# Side-chain edits in a minibinder against an MPN domain-containing protein

The target was an MPN domain-containing protein from *Flavobacterium*.

Target sequence: MSLTQDFSKVAEIQLTYKGNYMPSEKPVIRTSRDAYNLFSETWDSNTIELQEHFRIMVLDRDNSVLGVSTISTGGITACIVDTKLVFVTALLAKASGIIIAHNHPSGNKRFSSVDKKLTRDLATAGKVLDIPVLDHLLVTKEGWLSMADIGEMPNILVMPQETIVPF

Starting binder sequence: SGESEAIDRRLLRRGKSLIRRMRRAIARYARGEISEEEFNREVRRLLLQIQDVLEKLGLRGNREFASEVLREIYEVIDELFEVKRAKQ

Here is the predicted structure of the unmutated complex.
């Protein structure tokens, strides 16, 4: 999916799941299962076993869902995730935070080193923009894995050997 | 109408002005002239104002001007990420 040709379509992309909800009607994400259920409802069942997709869920300050968007489609280690497209989408939705997700067509439920690097890069960018990345879900046909639940979300405030390397 | 287009042009100019301010903040942070806390606070403040411009252009149906502001945001976000990476 290319953003460089027609930026007017960014709002349409972010609206895969959007409605004119009253505030009390919006889904609220309290657990990784809540996030998985919503991602599953909006994931193309015809392609979840065939192609890797990278998607985001955009949330307001009380973790109510503002929308879900597919950011990229393609090969797994080269599931090219455009950090700029992620955060432009989030800005258009007025997100206070995001949850990111991708699938493994094979059904493998393990985060790779590439997945972890992607999460750290997006979380670093999110900290600058005040749009935190709250979790990374790995979705398969048979279930999901939450990076937050297994304690693998990055700590972007830590310096390797120094006392200050702020993001 | 001429009045309607004048409003849209003012919104576009405001959006571009805010983006220029963000670029100046990036430059100051890169040179060490402001702290990371000051930088993050300024970026956040400017983003909220840009979101307001985009919302107003969207409500008015001016997709062309909204796209122009979005394209510039797209570029400045890349610049933000680059300066943060360089400061690591």
């Amino acid at each position: 999916m290319s953003l460089t040709q027609d930026f007017s379509k960014v709002a349409e992309i972010q609206l895969t799941y959007k409605g004119n909800y009253m505030p009390s009607e919006k889904p609220v994400i309290r657990t990784s299962r809540d996030a998985y259920n919503l991602f599953s409802e909006t994931w193309d069942s015809n392609t979840i076993e065939l192609q890797e997709h990278f998607r985001i869920m955009v949330l307001d300050r009380d973790n109510s869902v503002l929308g879900v968007s597919t950011i990229s489609t393609g090969g797994i280690t080269a599931c090219i995730v455009d950090t700029k497209l992620v955060f432009v989408t989030a800005l258009l939705a007025k997100a206070s935070g995001i949850i990111i997700a991708h699938n493994h067509p094979s059904g493998n439920k393990r985060f790779s080193s590439v997945d972890k690097k992607l999460t750290r890069d997006l979380a670093t960018a999110g900290k600058v923009l005040d749009i935190p990345v709250l979790d990374h879900l790995l979705v398969t046909k048979e279930g999901w894995l939450s990076m937050a639940d297994i304690g693998e979300m990055p700590n972007i405030l830590v310096m390797p050997q120094e006392t200050i390397v702020p993001f | 109408s001429g009045e309607s287009e004048a409003i849209d042009r003012r919104l576009l100019r405001r959006g571009k002005s805010l983006i220029r301010r963000m670029r100046r903040a990036i430059a100051r942070y890169a040179r060490g002239e402001i702290s990371e806390e000051e930088f993050n606070r300024e970026v956040r403040r400017l983003l909220l104002q840009i979101q307001d411009v985009l919302e107003k252009l969207g409500l008015r149906g001016n997709r062309e001007f909204a796209s122009e502001v979005l394209r510039e945001i797209y570029e400045v976000i890349d610049e933000l990420f680059e300066v943060k990476r360089a400061k690591q």

All structures were computed models, and all binding outcomes were predictions drawn from them rather than measurements.

## L70->A/R71->K

The change L70->A/R71->K was predicted to destabilize binding relative to the starting design, which remained the baseline. On binder helix 3, L70 had rested against target F7 and L92, and R71 against target F7. The variant could not be placed reliably, so neither edit could be blamed individually.

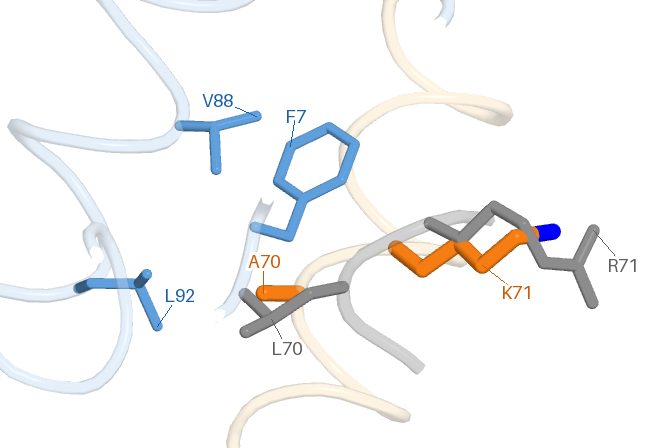
L70->A/R71->K near target F7, V88 and L92, with old side chains gray, new ones orange and target residues blue. These views use one predicted model apiece and draw its polar contacts as dashes; the discussion ignores those that don't recur across predictions.

## K87->R

Engineered into the baseline, K87->R preserved predicted binding and was not kept. Neither side chain made a lasting target contact from this end of helix 3, which probably explained why exchanging one positive group for another mattered little.

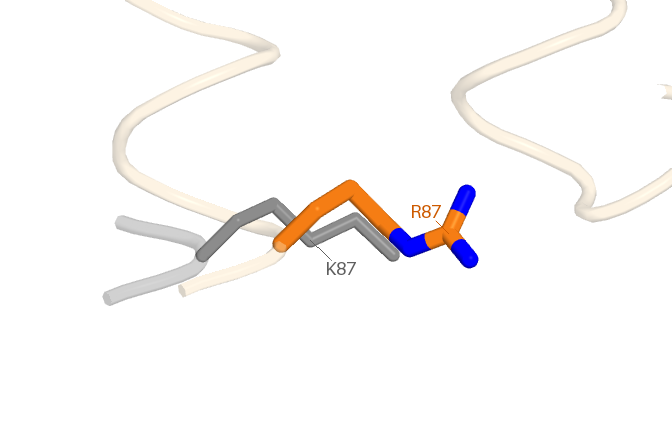
K87->R, with no target residue near enough to draw.

## N40->L/Y74->D/L80->Q

With N40->L/Y74->D/L80->Q, predicted affinity worsened, and the baseline stood. Binder Y74 had contacted target F7, K84, L85 and V88 and hydrogen-bonded to target D82. Binder L80, and marginally N40, had met target V128. No dependable complex emerged. Aspartate plausibly sacrificed ring packing and repelled target D82, although the accompanying edits may have contributed.

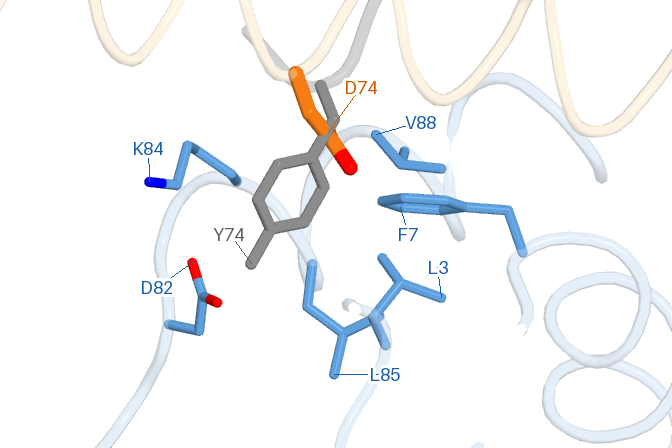
Y74->D among target F7, D82, K84, L85 and V88.

## Y29->L/E55->L

For Y29->L/E55->L, the computed verdict was destabilized binding, and both edits were dropped. Binder Y29, on helix 1, had no persistent target partner, whereas E55, on helix 2, had formed a salt bridge with target K94. Leucine could not supply that bridge, but the variant's placement was uncertain, and losing Y29 might also have disturbed the binder's fold.

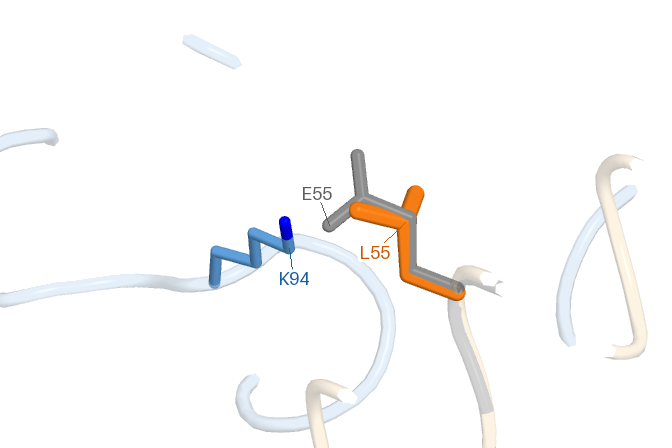
E55->L beside target K94.

## R44->H

Introduced into the baseline, R44->H loosened predicted binding and was rejected. Binder R44, on helix 2, had lain against target D130, despite the nearby positive charge of target R61. The histidine variant had no well-defined binding mode; its shorter side chain may have failed to reach the loop carrying target D130.

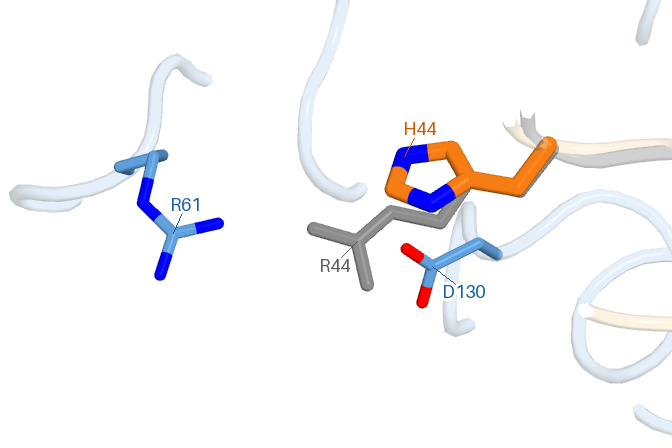
R44->H near target R61 and D130.

## Y74->Q

Predicted affinity fell with Y74->Q, so tyrosine stayed. No trustworthy arrangement of the complex was found, but this single edit isolated the position's importance. Glutamine could still form hydrogen bonds, suggesting that the missing feature was the broad ring lying against target F7, K84 and V88.

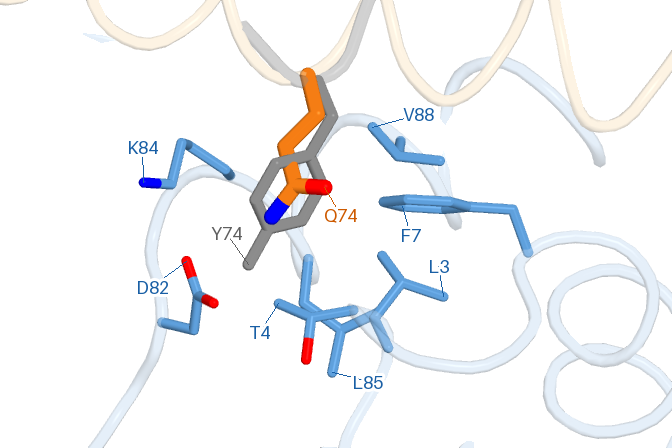
Y74->Q among target F7, D82, K84, L85 and V88.

## Y29->W/N40->M/L70->R

The change Y29->W/N40->M/L70->R was modelled as destabilizing for binding and was discarded. Of these binder residues, only L70 had made substantial contact, with target F7 and L92. A charged arginine would probably suit that nonpolar patch poorly, though the combined edits and an unresolved binding mode left the cause open.

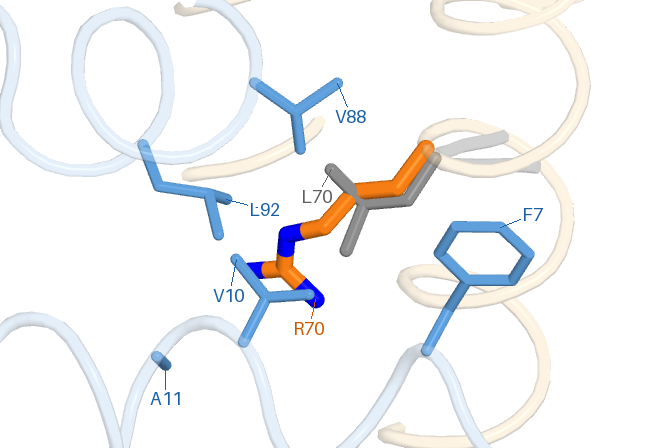
L70->R near target F7, V10, A11, V88 and L92.

## E36->L/L54->I/K84->I

Built into the baseline, E36->L/L54->I/K84->I tightened predicted binding, and all three edits were carried forward. On helix 2, binder L36 reached target V128, which glutamate had not engaged, while position 54 lost a faint contact with target L92. On helix 3, binder I84 kept lysine's contact with target V128 and added A125. Nonpolar cover around target V128 was a reasonable explanation, although no edit was tested alone.

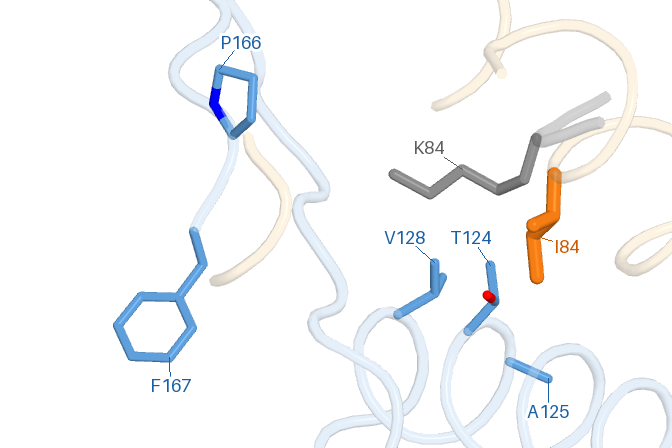
Binder K84->I near target T124, A125 and V128.

## S67->G/I77->L

With S67->G/I77->L, predicted affinity improved, giving a new baseline. On helix 3, binder I77 had contacted target K84 and V88; leucine met target K84, F87 and L129. Binder G67 grazed target F7, where serine had made no stable contact. Leucine's different branching may have fitted the hydrophobic surface better, but a role for glycine could not be excluded.

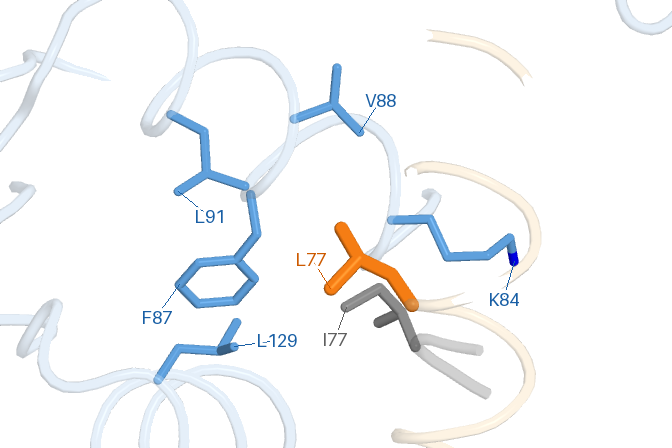
I77->L among target K84, F87, V88, L91 and L129.

## L48->K

The computed verdict on L48->K was neutral for binding, and the baseline was retained. Neither residue at this helix 2 position engaged the target consistently, so the added charge presumably had little to act on.

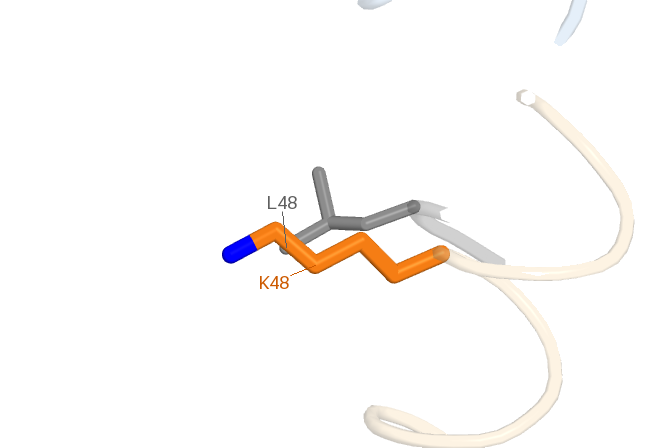
L48->K, with no target residue within drawing distance.

## L77->N/F81->H

Engineered into the baseline, L77->N/F81->H greatly loosened predicted binding and was rejected. Both binder residues had pressed against target K84, F87 and L129, with F81 also reaching target T83 and A125. The variant could not be positioned with confidence. Polar replacements probably shed water at a cost that this largely hydrophobic surface could not repay.

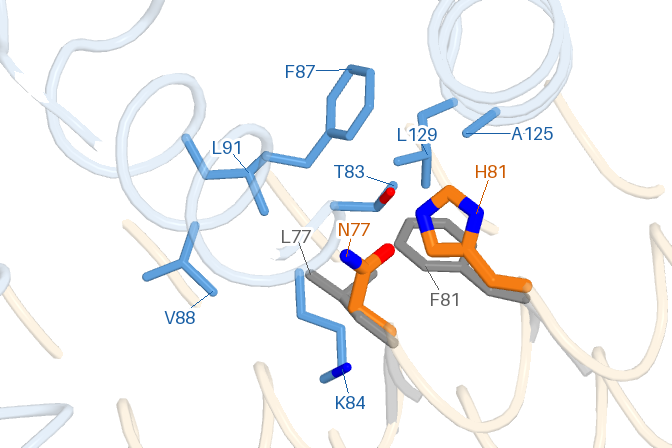
L77->N/F81->H among target T83, K84, F87, A125 and L129.

## E75->D

Predicted affinity was maintained with E75->D, which was not adopted. Although next to binder Y74, neither acidic residue held a target contact, consistent with shortening the side chain having little effect.

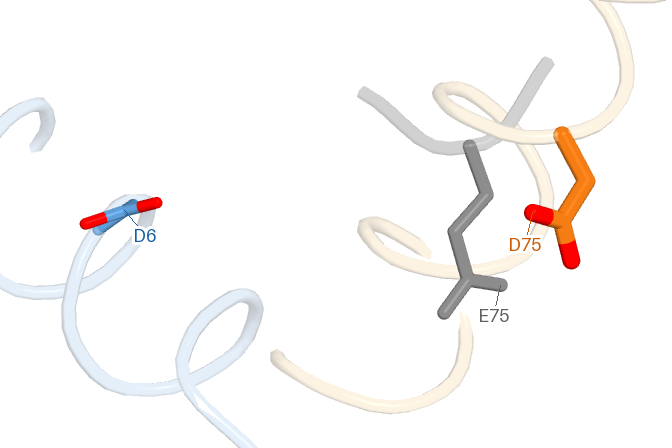
E75->D near target D6.

## N40->M

The change N40->M was predicted to stabilize binding strongly and entered the baseline. On helix 2, asparagine had only brushed target K127 and V128, whereas methionine settled against V128. Binder R44 gained hydrogen bonds to the backbone of both target residues, although binder L36, F39 and L80 lost packing on target V128. The flexible, nonpolar methionine apparently reseated this region. Its earlier appearance in a weaker predicted design suggested that companion edits, or a different baseline, could mask its benefit.

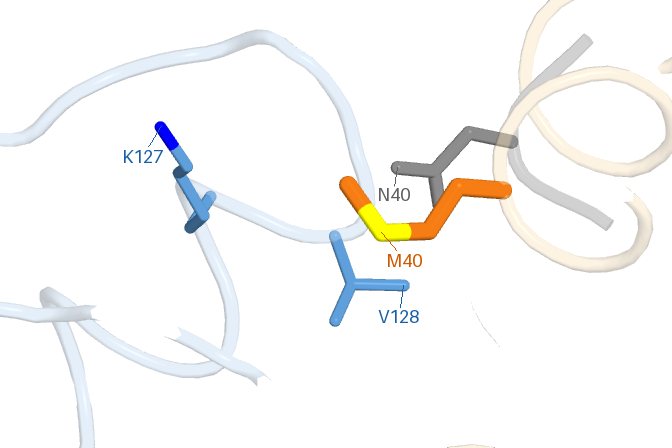
N40->M beside target K127 and V128.

## R44->Q/E64->K

Placed in the baseline, R44->Q/E64->K preserved predicted binding and was not carried forward. Binder Q44 retained the hydrogen bonds to the backbone of target K127 and V128 and the contact with D130, while also touching L129. Binder position 64 stayed unengaged. Reach and hydrogen-bond donation thus seemed more important than charge at position 44.

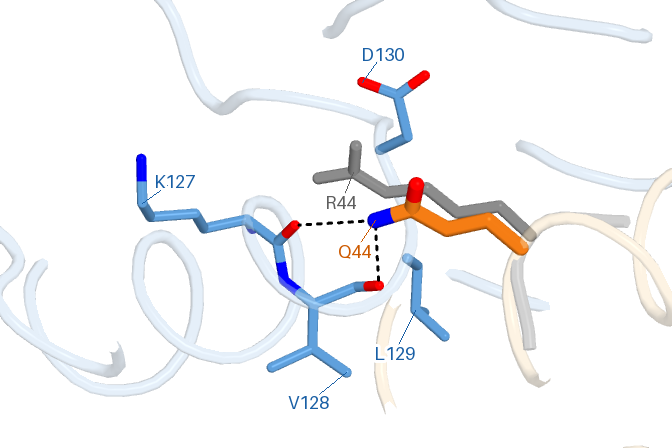
R44->Q near target K127, V128, L129 and D130.

## E55->H/L70->A/L80->I

With E55->H/L70->A/L80->I, predicted affinity held roughly level, leaving the baseline unchanged. Binder H55 leaned on target K94 in place of the salt bridge. Binder A70 met target F7 and L92 rather than V10 and L92, and position 80 remained peripheral. Neither the salt bridge nor a large residue at 70 appeared essential in this background.

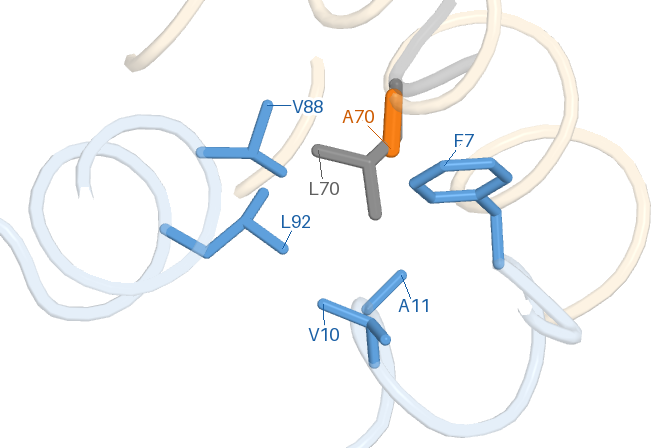
L70->A near target F7, V10, A11, V88 and L92.

## A66->L/D78->E

The change A66->L/D78->E, both on helix 3, was computed to stabilize binding and was kept. Unlike alanine, binder L66 lightly touched target A11 and L92. Binder E78 still lay against target K84 but lacked aspartate's salt bridge, and binder I54 gained contact with target L92. Extra nonpolar contact may have helped, but these shifts did not clearly explain the gain.

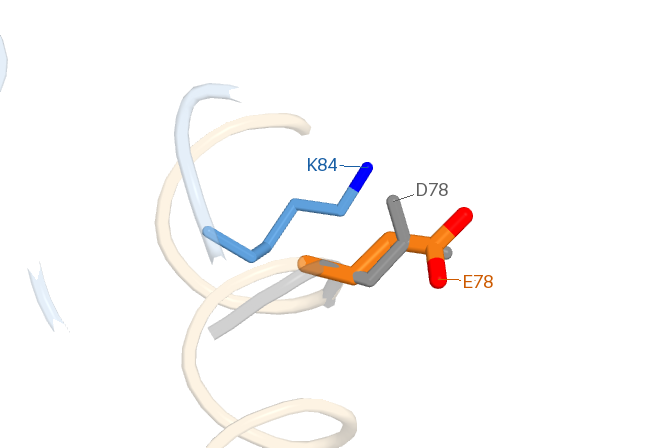
D78->E beside target K84.

## Y74->W/F81->Q

Introduced into the baseline, Y74->W/F81->Q sharply loosened predicted binding and was discarded. Binder W74 still met target F7, D82 and K84, but lost the hydrogen bond to D82 and traded V88 for L85. Binder Q81 hydrogen-bonded to target T83 while giving up phenylalanine's contacts with target K84, F87, A125 and L129. The new bond probably could not offset these losses, though each edit's share was unknown.

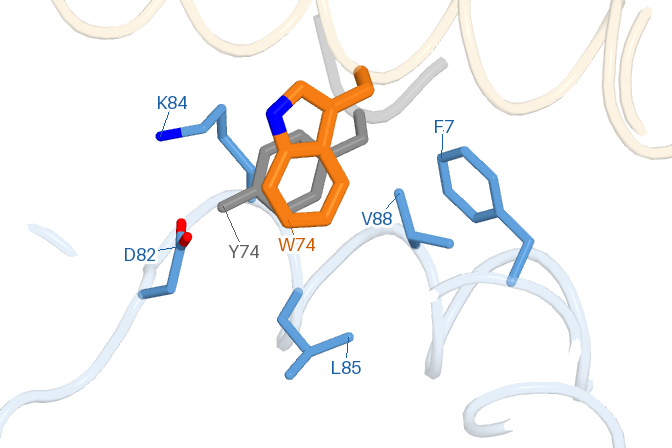
Y74->W among target F7, D82, K84, L85 and V88.

## The final design and the target's preferences

The best design combined E36->L/N40->M/L54->I/A66->L/S67->G/I77->L/D78->E/K84->I. It was predicted to bind far better than the starting design, through a confidently modelled interface.

Final binder sequence: SGESEAIDRRLLRRGKSLIRRMRRAIARYARGEISLEEFMREVRRLLLQIQDVIEKLGLRGNREFLGEVLREIYEVLEELFEVIRAKQ

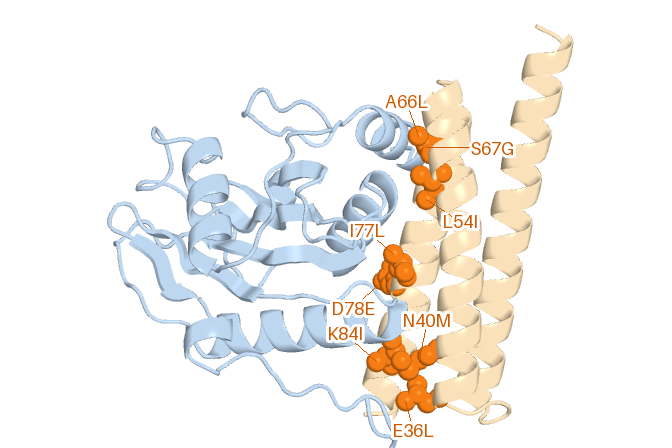
The final complex, with the target pale blue, the binder pale orange and side chains that differ from the start as orange spheres.

On binder helix 3, the predictions favored tyrosine at 74, packing against target F7, K84 and V88 and hydrogen-bonding to D82. They also favored leucine at 77 and phenylalanine at 81 over target F87 and L129. Isoleucine at binder 84, against target V128, came with a predicted gain but, like L77, was never tested alone.

On binder helix 2, the clearest predicted preference was methionine at 40, against target K127 and V128. It was supported by a long hydrogen-bond donor at 44, arginine or glutamine, while binder L47 and Q51 engaged target L91 through packing and a backbone hydrogen bond, respectively.

The predictions argued against replacing binder Y74, placing polar residues at 77 and 81, or using histidine at 44, and more tentatively against arginine at 70. The edits tried at the noncontacting binder positions 48, 64, 75 and 87 offered no predicted advantage.